# Side-chain swaps in a minibinder against a Roseovarius DUF1488 protein

The target is a DUF1488 domain-containing protein from Roseovarius.

Target sequence: MIIRQFRFDDLRFSSDAEEHRAIAILTTDISTLCLMTSAKLQSDVPPASLAEALAEDALRQIRRMPEYRRQADAVQVAEDAPKEFQRAS

Starting binder: SLESKKQVRKLTERYKKIIKMAKKLKKVSEKDKKAFIELLNEAIEEKQFPVFLIFKPDKKMANIVVKVMKELWKSKEFRKIYIEILDILDQ

The two are predicted to dock like this:
Amino acid sequence: MIIRQFRFDDLRFSSDAEEHRAIAILTTDISTLCLMTSAKLQSDVPPASLAEALAEDALRQIRRMPEYRRQADAVQVAEDAPKEFQRAS
Amino acid sequence: SLESKKQVRKLTERYKKIIKMAKKLKKVSEKDKKAFIELLNEAIEEKQFPVFLIFKPDKKMANIVVKVMKELWKSKEFRKIYIEILDILDQ
Repeated sequence: MIIRQFRFDDLRFSSDAEEHRAIAILTTDISTLCLMTSAKLQSDVPPASLAEALAEDALRQIRRMPEYRRQADAVQVAEDAPKEFQRAS
Repeated sequence: SLESKKQVRKLTERYKKIIKMAKKLKKVSEKDKKAFIELLNEAIEEKQFPVFLIFKPDKKMANIVVKVMKELWKSKEFRKIYIEILDILDQ
């Protein structure tokens, strides 16, 4: 499975947990994935760093699945895969 | 596959809890709830339990799933069930 895009929707910060949460929507070569992702980072973390942390959390969840945990390279990220925050309406 | 049977039972229980929570959502249309619940019932029936609600590239279904999940994420109970599902799948 090759992940081609990360989109993060409904981004929220929990001051109680010092934790960012978002719905991650991943476009892959074979499917669309919808995940709950989180990152324990300060509220003022740069957006690019937050996007990387949320993407790492999504990858960690996927790589734990029985379908993918047998092979370290079963889940790959496209070299130019964008990591984008969706605009709230 | 005996371990698989115990895992299937635990996952079925969690998915049924999510269905009950989805039925109670007030900010999601009945049509969208029904579509989401049918997706979860299909997963239970086929004994295929993706935590990530993996689905075919269907933009309409993807949008419905995101709308329902946005409301479900607000619940601490749902977030706990989500983590329990991950732990069960990590067997």

Every structure and outcome here is a computed prediction, not a laboratory measurement.

## Round 1: F55S/V66N

Q: How does the starting binder respond to F55S/V66N, in a loop and helix 3 respectively?

A: It is predicted to bind far worse, so the start remains the incumbent. Phe55 shared a backbone hydrogen bond with target Thr32, and Val66 rested on target Ile25. The variant cannot be placed reliably. Lost hydrophobic surface may be responsible, but neither swap can be blamed alone.

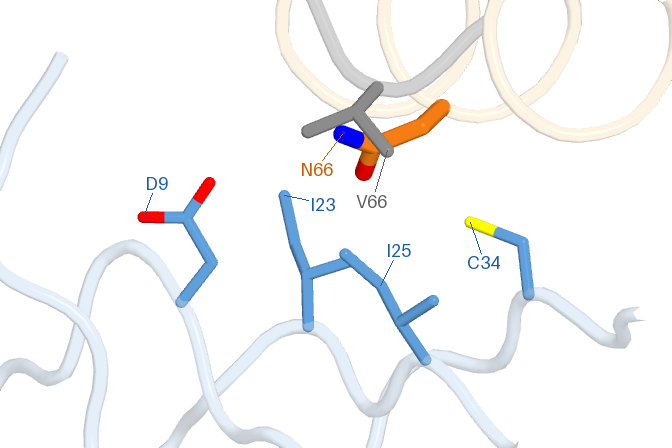
V66N near target Asp9, Ile23, Ile25 and Cys34, with the old side chain gray, the new orange and target residues blue. Each close-up shows one of several predicted models, with close polar atoms joined by dashes; only those that persist from model to model count as bonds in the text.

## Round 2: E3Y

Q: What does E3Y do in the binder's N-terminal loop?

A: It outperforms the start by a wide margin in silico and becomes the incumbent. Glu3 had no steady partner, whereas Tyr3 lies against target Pro66 and hydrogen-bonds to target Glu67. Binder Leu2 and Pro57 also gain contact with target Glu67 and Ile30, respectively. Covering the proline and removing a negative charge near a glutamate may both help.

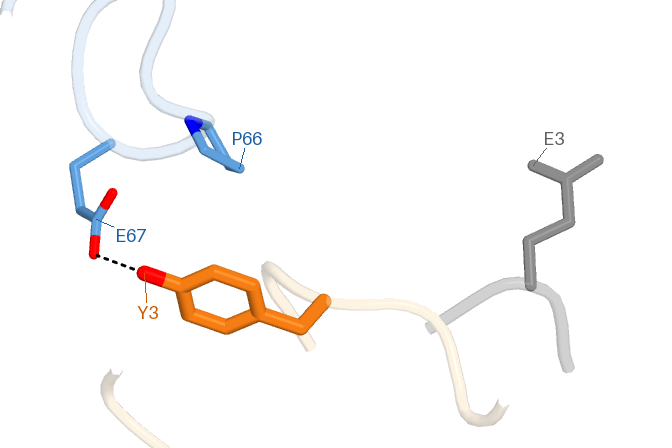
E3Y by target Pro66 and Glu67, with the old binder overlaid on the new pose.

## Round 3: L86N

Q: How does L86N fare in helix 4?

A: The swap is predicted to be deleterious and is dropped. Leu86 leaned on target Gln61, which Asn86 only grazes, and binder Trp73 loses its hydrogen bond to target Asp10. The polar amide probably fits this surface less snugly than leucine.

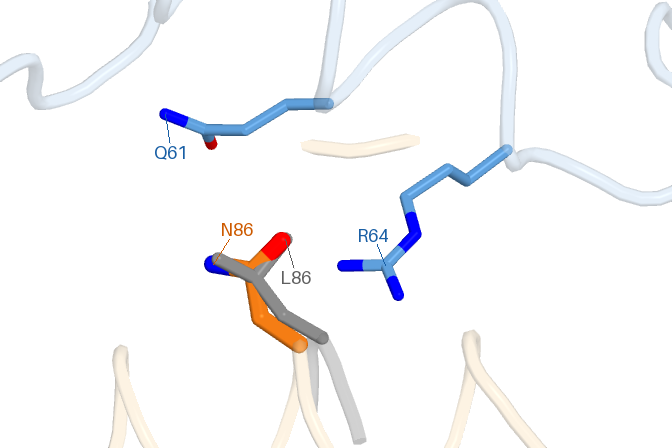
L86N beside target Gln61 and Arg64.

## Round 4: D87Q

Q: What happens when D87Q removes a charge from helix 4?

A: Predicted binding holds level, and the incumbent stays. Neither Asp87 nor Gln87 steadily engages the target.

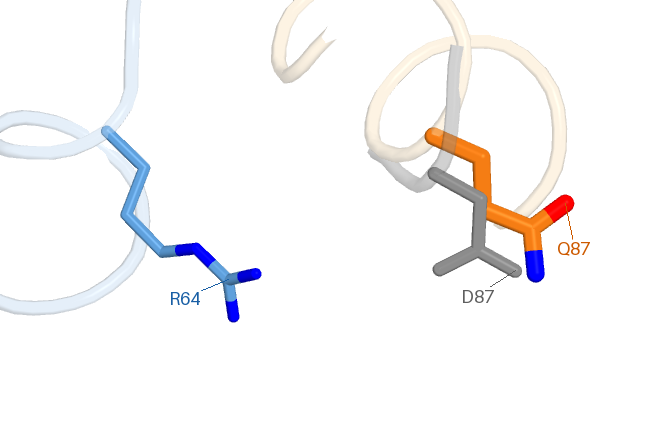
D87Q near target Arg64.

## Round 5: D87H

Q: What about a ring there, with D87H?

A: This is predicted to be neutral and is not kept. His87 finds no lasting partner either. Binder Asp90 gains a backbone hydrogen bond to target Arg69, while binder Pro57 leaves target Ile30.

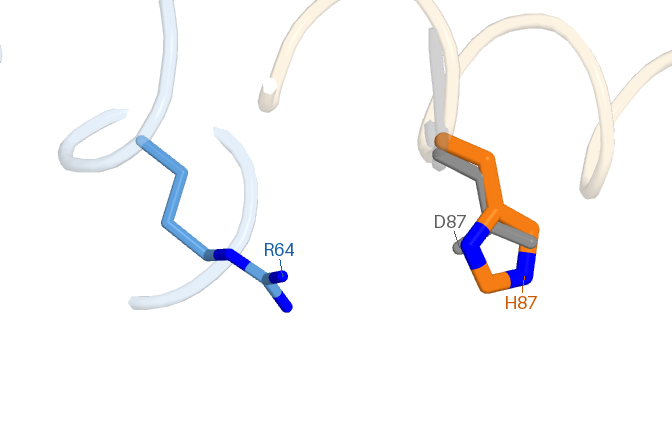
D87H near target Arg64.

## Round 6: D87T

Q: How does the small, branched side chain of D87T compare?

A: It ties in silico, so Asp87 stays. Thr87 makes no steady contact, though binder Leu2 now reaches target Pro66. Position 87 seems to contribute little.

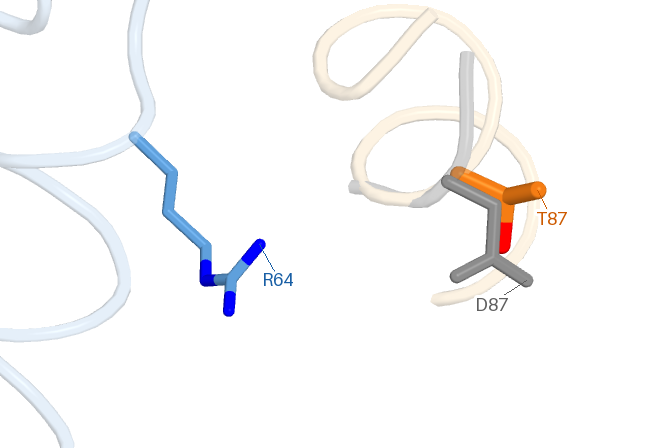
D87T near target Arg64.

## Round 7: Y3I

Q: What follows when Y3I makes the N-terminal loop's tyrosine aliphatic?

A: Binding is about as likely, by the model, and Tyr3 is retained. Ile3 still covers target Pro66 but lacks the hydrogen bond to target Glu67, and binder Pro57 loses target Ile30. That hydrogen bond therefore looks dispensable.

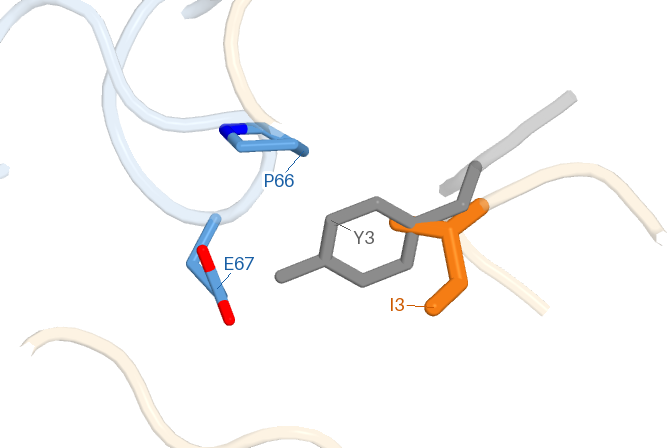
Y3I beside target Pro66 and Glu67.

## Round 8: M69E

Q: How does M69E, in helix 3, affect the complex?

A: It is predicted to destabilize it greatly and is discarded. Met69 lightly brushed target Ile23, Cys34, Leu35 and Met36. Glu69 meets that cysteine, but binder Phe52 loses its backbone hydrogen bond to it. Binder Val51 also parts from target Met65, and binder Trp73 loses its bond to target Asp10. Burying a carboxylate against this nonpolar patch is probably costly.

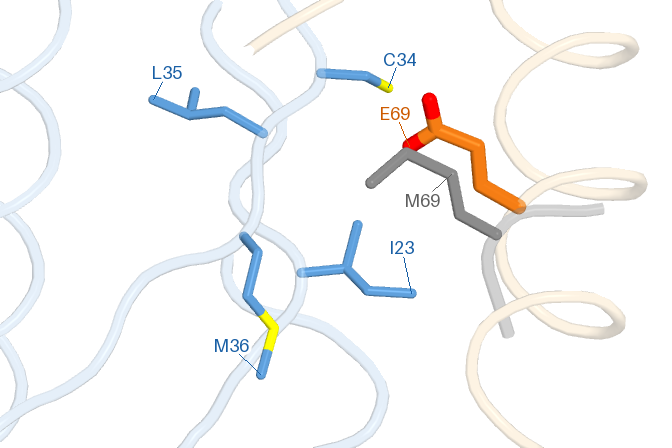
M69E facing target Ile23, Cys34, Leu35 and Met36.

## Round 9: L53I

Q: What does L53I change in strand 1?

A: Little, in predicted binding, so Leu53 remains. Leucine skims target Thr32, and its isomer only skims target Thr32, Leu33 and Cys34.

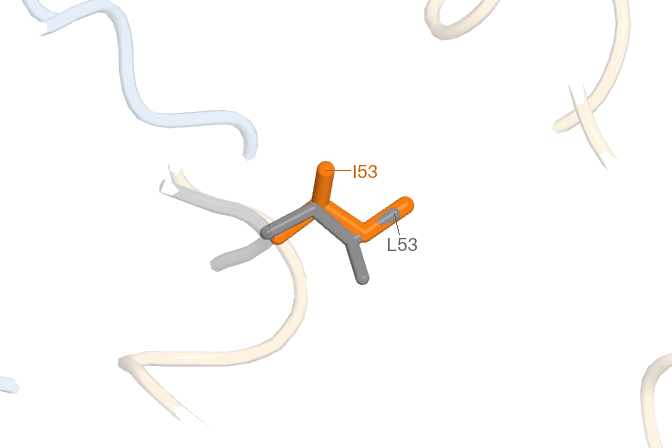
L53I, with no target residue close enough to draw.

## Round 10: F52D

Q: How does F52D fare in the same strand?

A: The variant is far less likely to bind, by the model, and is set aside. Phe52 touched target Leu35 and paired its backbone with target Cys34. Asp52 keeps the former contact but loses the pairing, while binder Pro57 and Arg79 release target Ile30 and Met36, respectively. Aspartate, charged and a poor strand former, plausibly suits neither the surface nor the backbone.

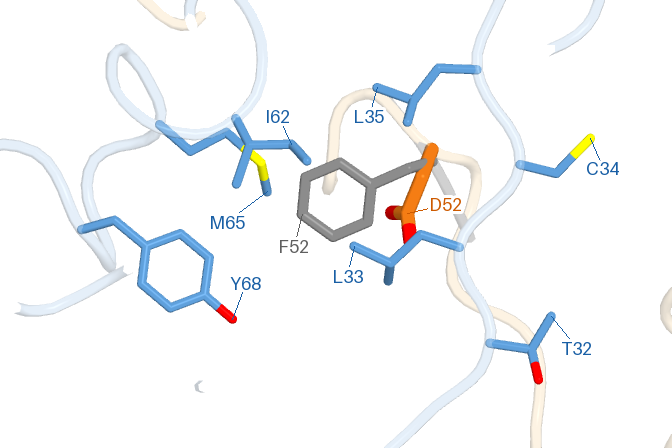
F52D among target residues including Cys34, Leu35, Ile62 and Met65.

## Round 11: W73K

Q: What results from W73K, a charge in place of a large ring in helix 3?

A: This design is predicted to bind better and becomes the incumbent. Trp73 hydrogen-bonded to target Asp10 and lay across target Arg21, Ala22, Ile23 and Met36. Lys73 forms a salt bridge with that aspartate, bonds to its backbone and keeps the other contacts except Met36, which binder Phe78 takes up. Charge pairing likely explains the gain, with lysine's long stem preserving much of the packing.

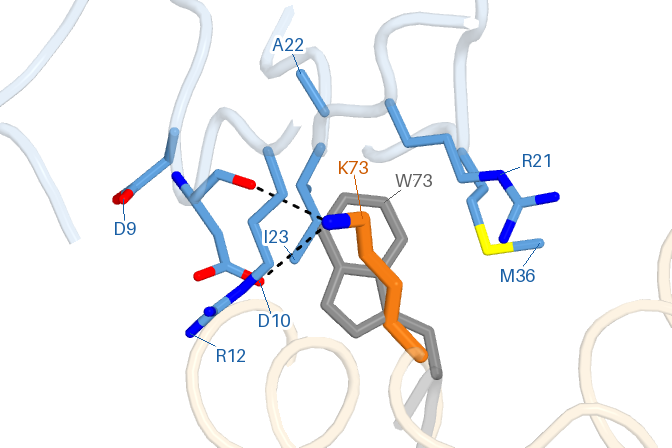
W73K near target residues including Asp10, Arg21, Ile23 and Met36.

## Round 12: M69I/F78Y

Q: What is the effect of M69I/F78Y, in helices 3 and 4?

A: The pair is predicted to be neutral and is not adopted. Met69 contacted target Ile23, Cys34 and Leu35, whereas Ile69 contacts target Ile23 and Met36. Tyr78, like Phe78, sits on that methionine. Binder Lys70 and Lys73 shed some packing, and binder Pro57 gains target Ser31. The nonpolar patch apparently stays adequately covered.

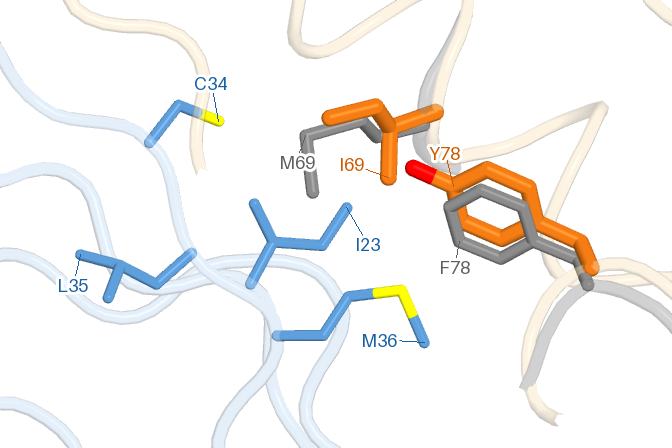
M69I/F78Y by target Ile23, Cys34, Leu35 and Met36.

## Round 13: I54S

Q: How does strand 1 take I54S?

A: The variant matches the incumbent in silico without replacing it. Ile54 was only in glancing contact with target Ser31, and Ser54 is similarly loose. Binder Leu53 and Phe55 gain backbone hydrogen bonds to target Cys34 and Thr32, respectively, suggesting that strand pairing does not need this isoleucine.

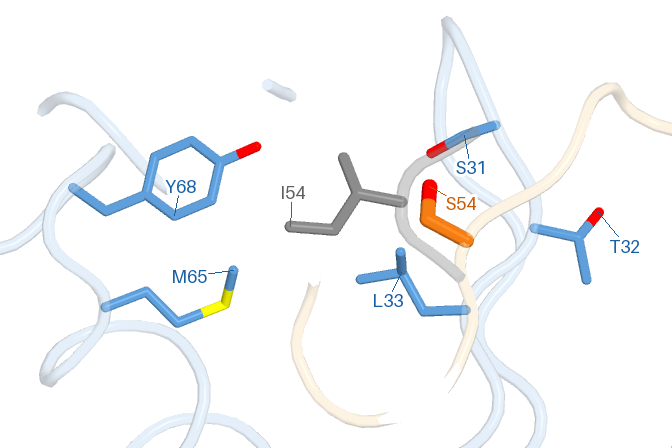
I54S near target Ser31, Thr32, Leu33, Met65 and Tyr68.

## Round 14: F55K/L89Y

Q: What comes of F55K/L89Y, in the loop after strand 1 and in helix 4?

A: Together they are predicted to stabilize the complex, and both carry forward. Position 55 stays marginal, near target Ser31. Tyr89 keeps leucine's contacts with target Met65 and Pro66 and its backbone bond to target Arg69, and adds target Arg64. New backbone hydrogen bonds link binder Lys56 and Asp58 to target Thr32, and binder Leu86 to target Arg64. The broader ring, a resettled loop or both could be responsible.

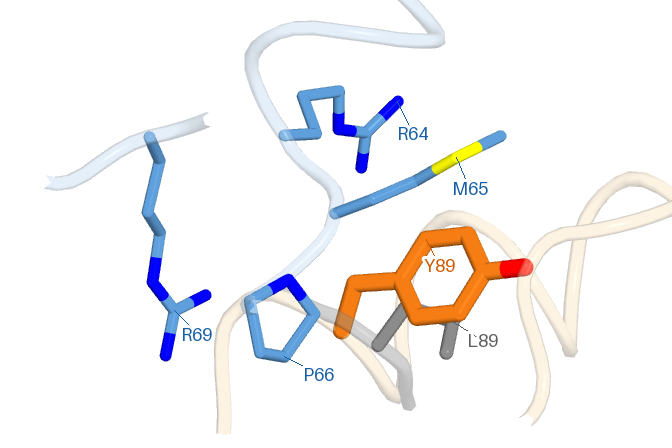
L89Y by target Arg64, Met65, Pro66 and Arg69.

## Round 15: D87E

Q: What does a longer acid, D87E, do in helix 4?

A: Expected binding hardly moves, and Asp87 stays. In this incumbent it forms a salt bridge with target Arg64, which Glu87 scarcely reaches, so the bridge seems to matter little.

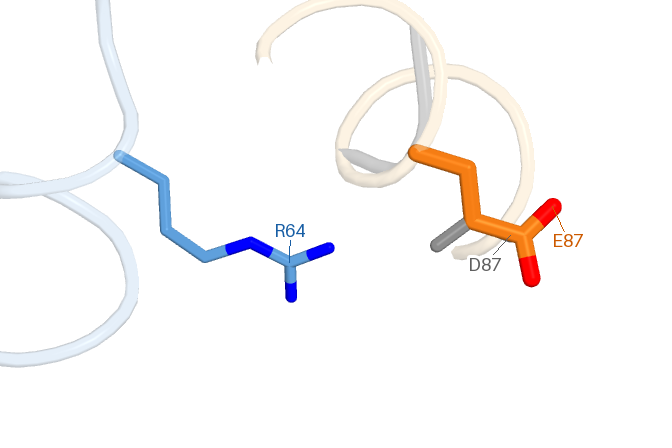
D87E near target Arg64.

## Round 16: M69S

Q: How does M69S fare in helix 3?

A: It is predicted to be neutral, leaving Met69 in place. Ser69 keeps target Ile23 and trades target Cys34 and Leu35 for Met36. Binder Lys70 and Lys73 regain packing, while binder Arg79 loses target Met36. Since a small polar residue is tolerated, glutamate's penalty probably comes from its charge.

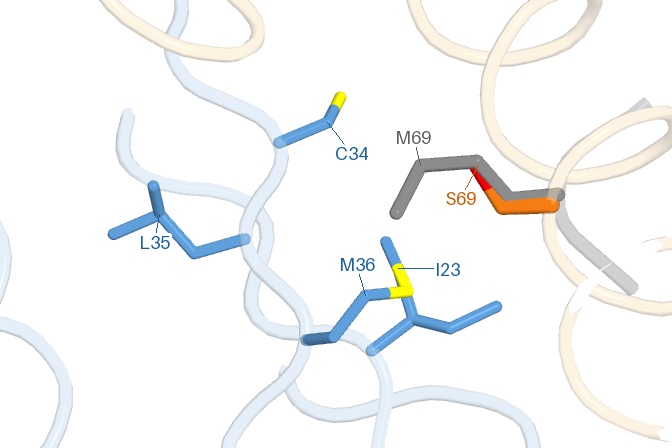
M69S facing target Ile23, Cys34, Leu35 and Met36.

## Round 17: Q48F

Q: What does Q48F do in the loop before strand 1?

A: It performs about the same in silico and is not kept. Phe48 settles against target Glu67, which Gln48 merely brushed, and binder Leu53 gains target Ser31. The contacts do not explain why this brings no benefit.

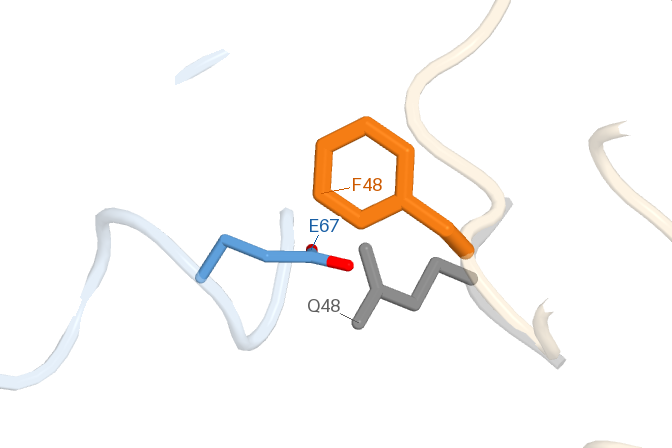
Q48F beside target Glu67.

## What the predictions favor

The best design carries E3Y/F55K/W73K/L89Y and is predicted to bind far better than the start, with a confidently modelled interface.

Final binder: SLYSKKQVRKLTERYKKIIKMAKKLKKVSEKDKKAFIELLNEAIEEKQFPVFLIKKPDKKMANIVVKVMKELKKSKEFRKIYIEILDIYDQ

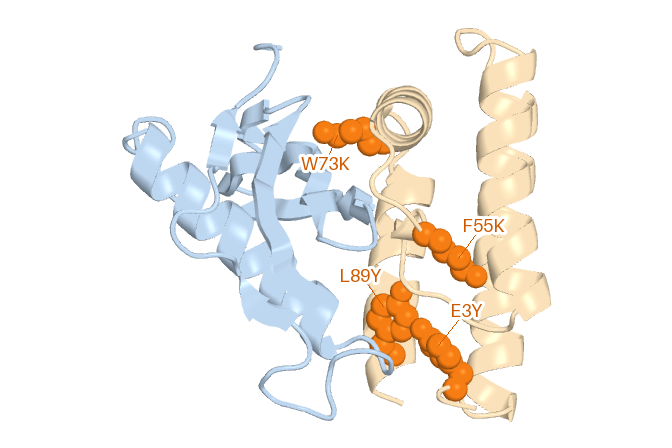
The final complex, with the target pale blue, the binder pale orange and side chains changed from the start as orange spheres.

The predictions favor a binder strand paired with target Thr32 and Cys34, with phenylalanine at binder position 52. Target Pro66 is best covered by a residue with nonpolar bulk at binder position 3, either tyrosine or isoleucine. In helix 3, Val66 and an uncharged residue at 69 face the patch around target Ile23, while Lys70 and Lys73 pair with target Asp9 and Asp10. In helix 4, Leu86 and the untested Tyr82 meet target Gln61, and Tyr89 spans target Arg64 to Pro66, though its benefit is seen only alongside F55K.

Binder positions 48, 53, 54 and 87 tolerate the swaps tried. The predictions disfavor acids at 52 or 69, asparagine at 86, and the combination F55S/V66N.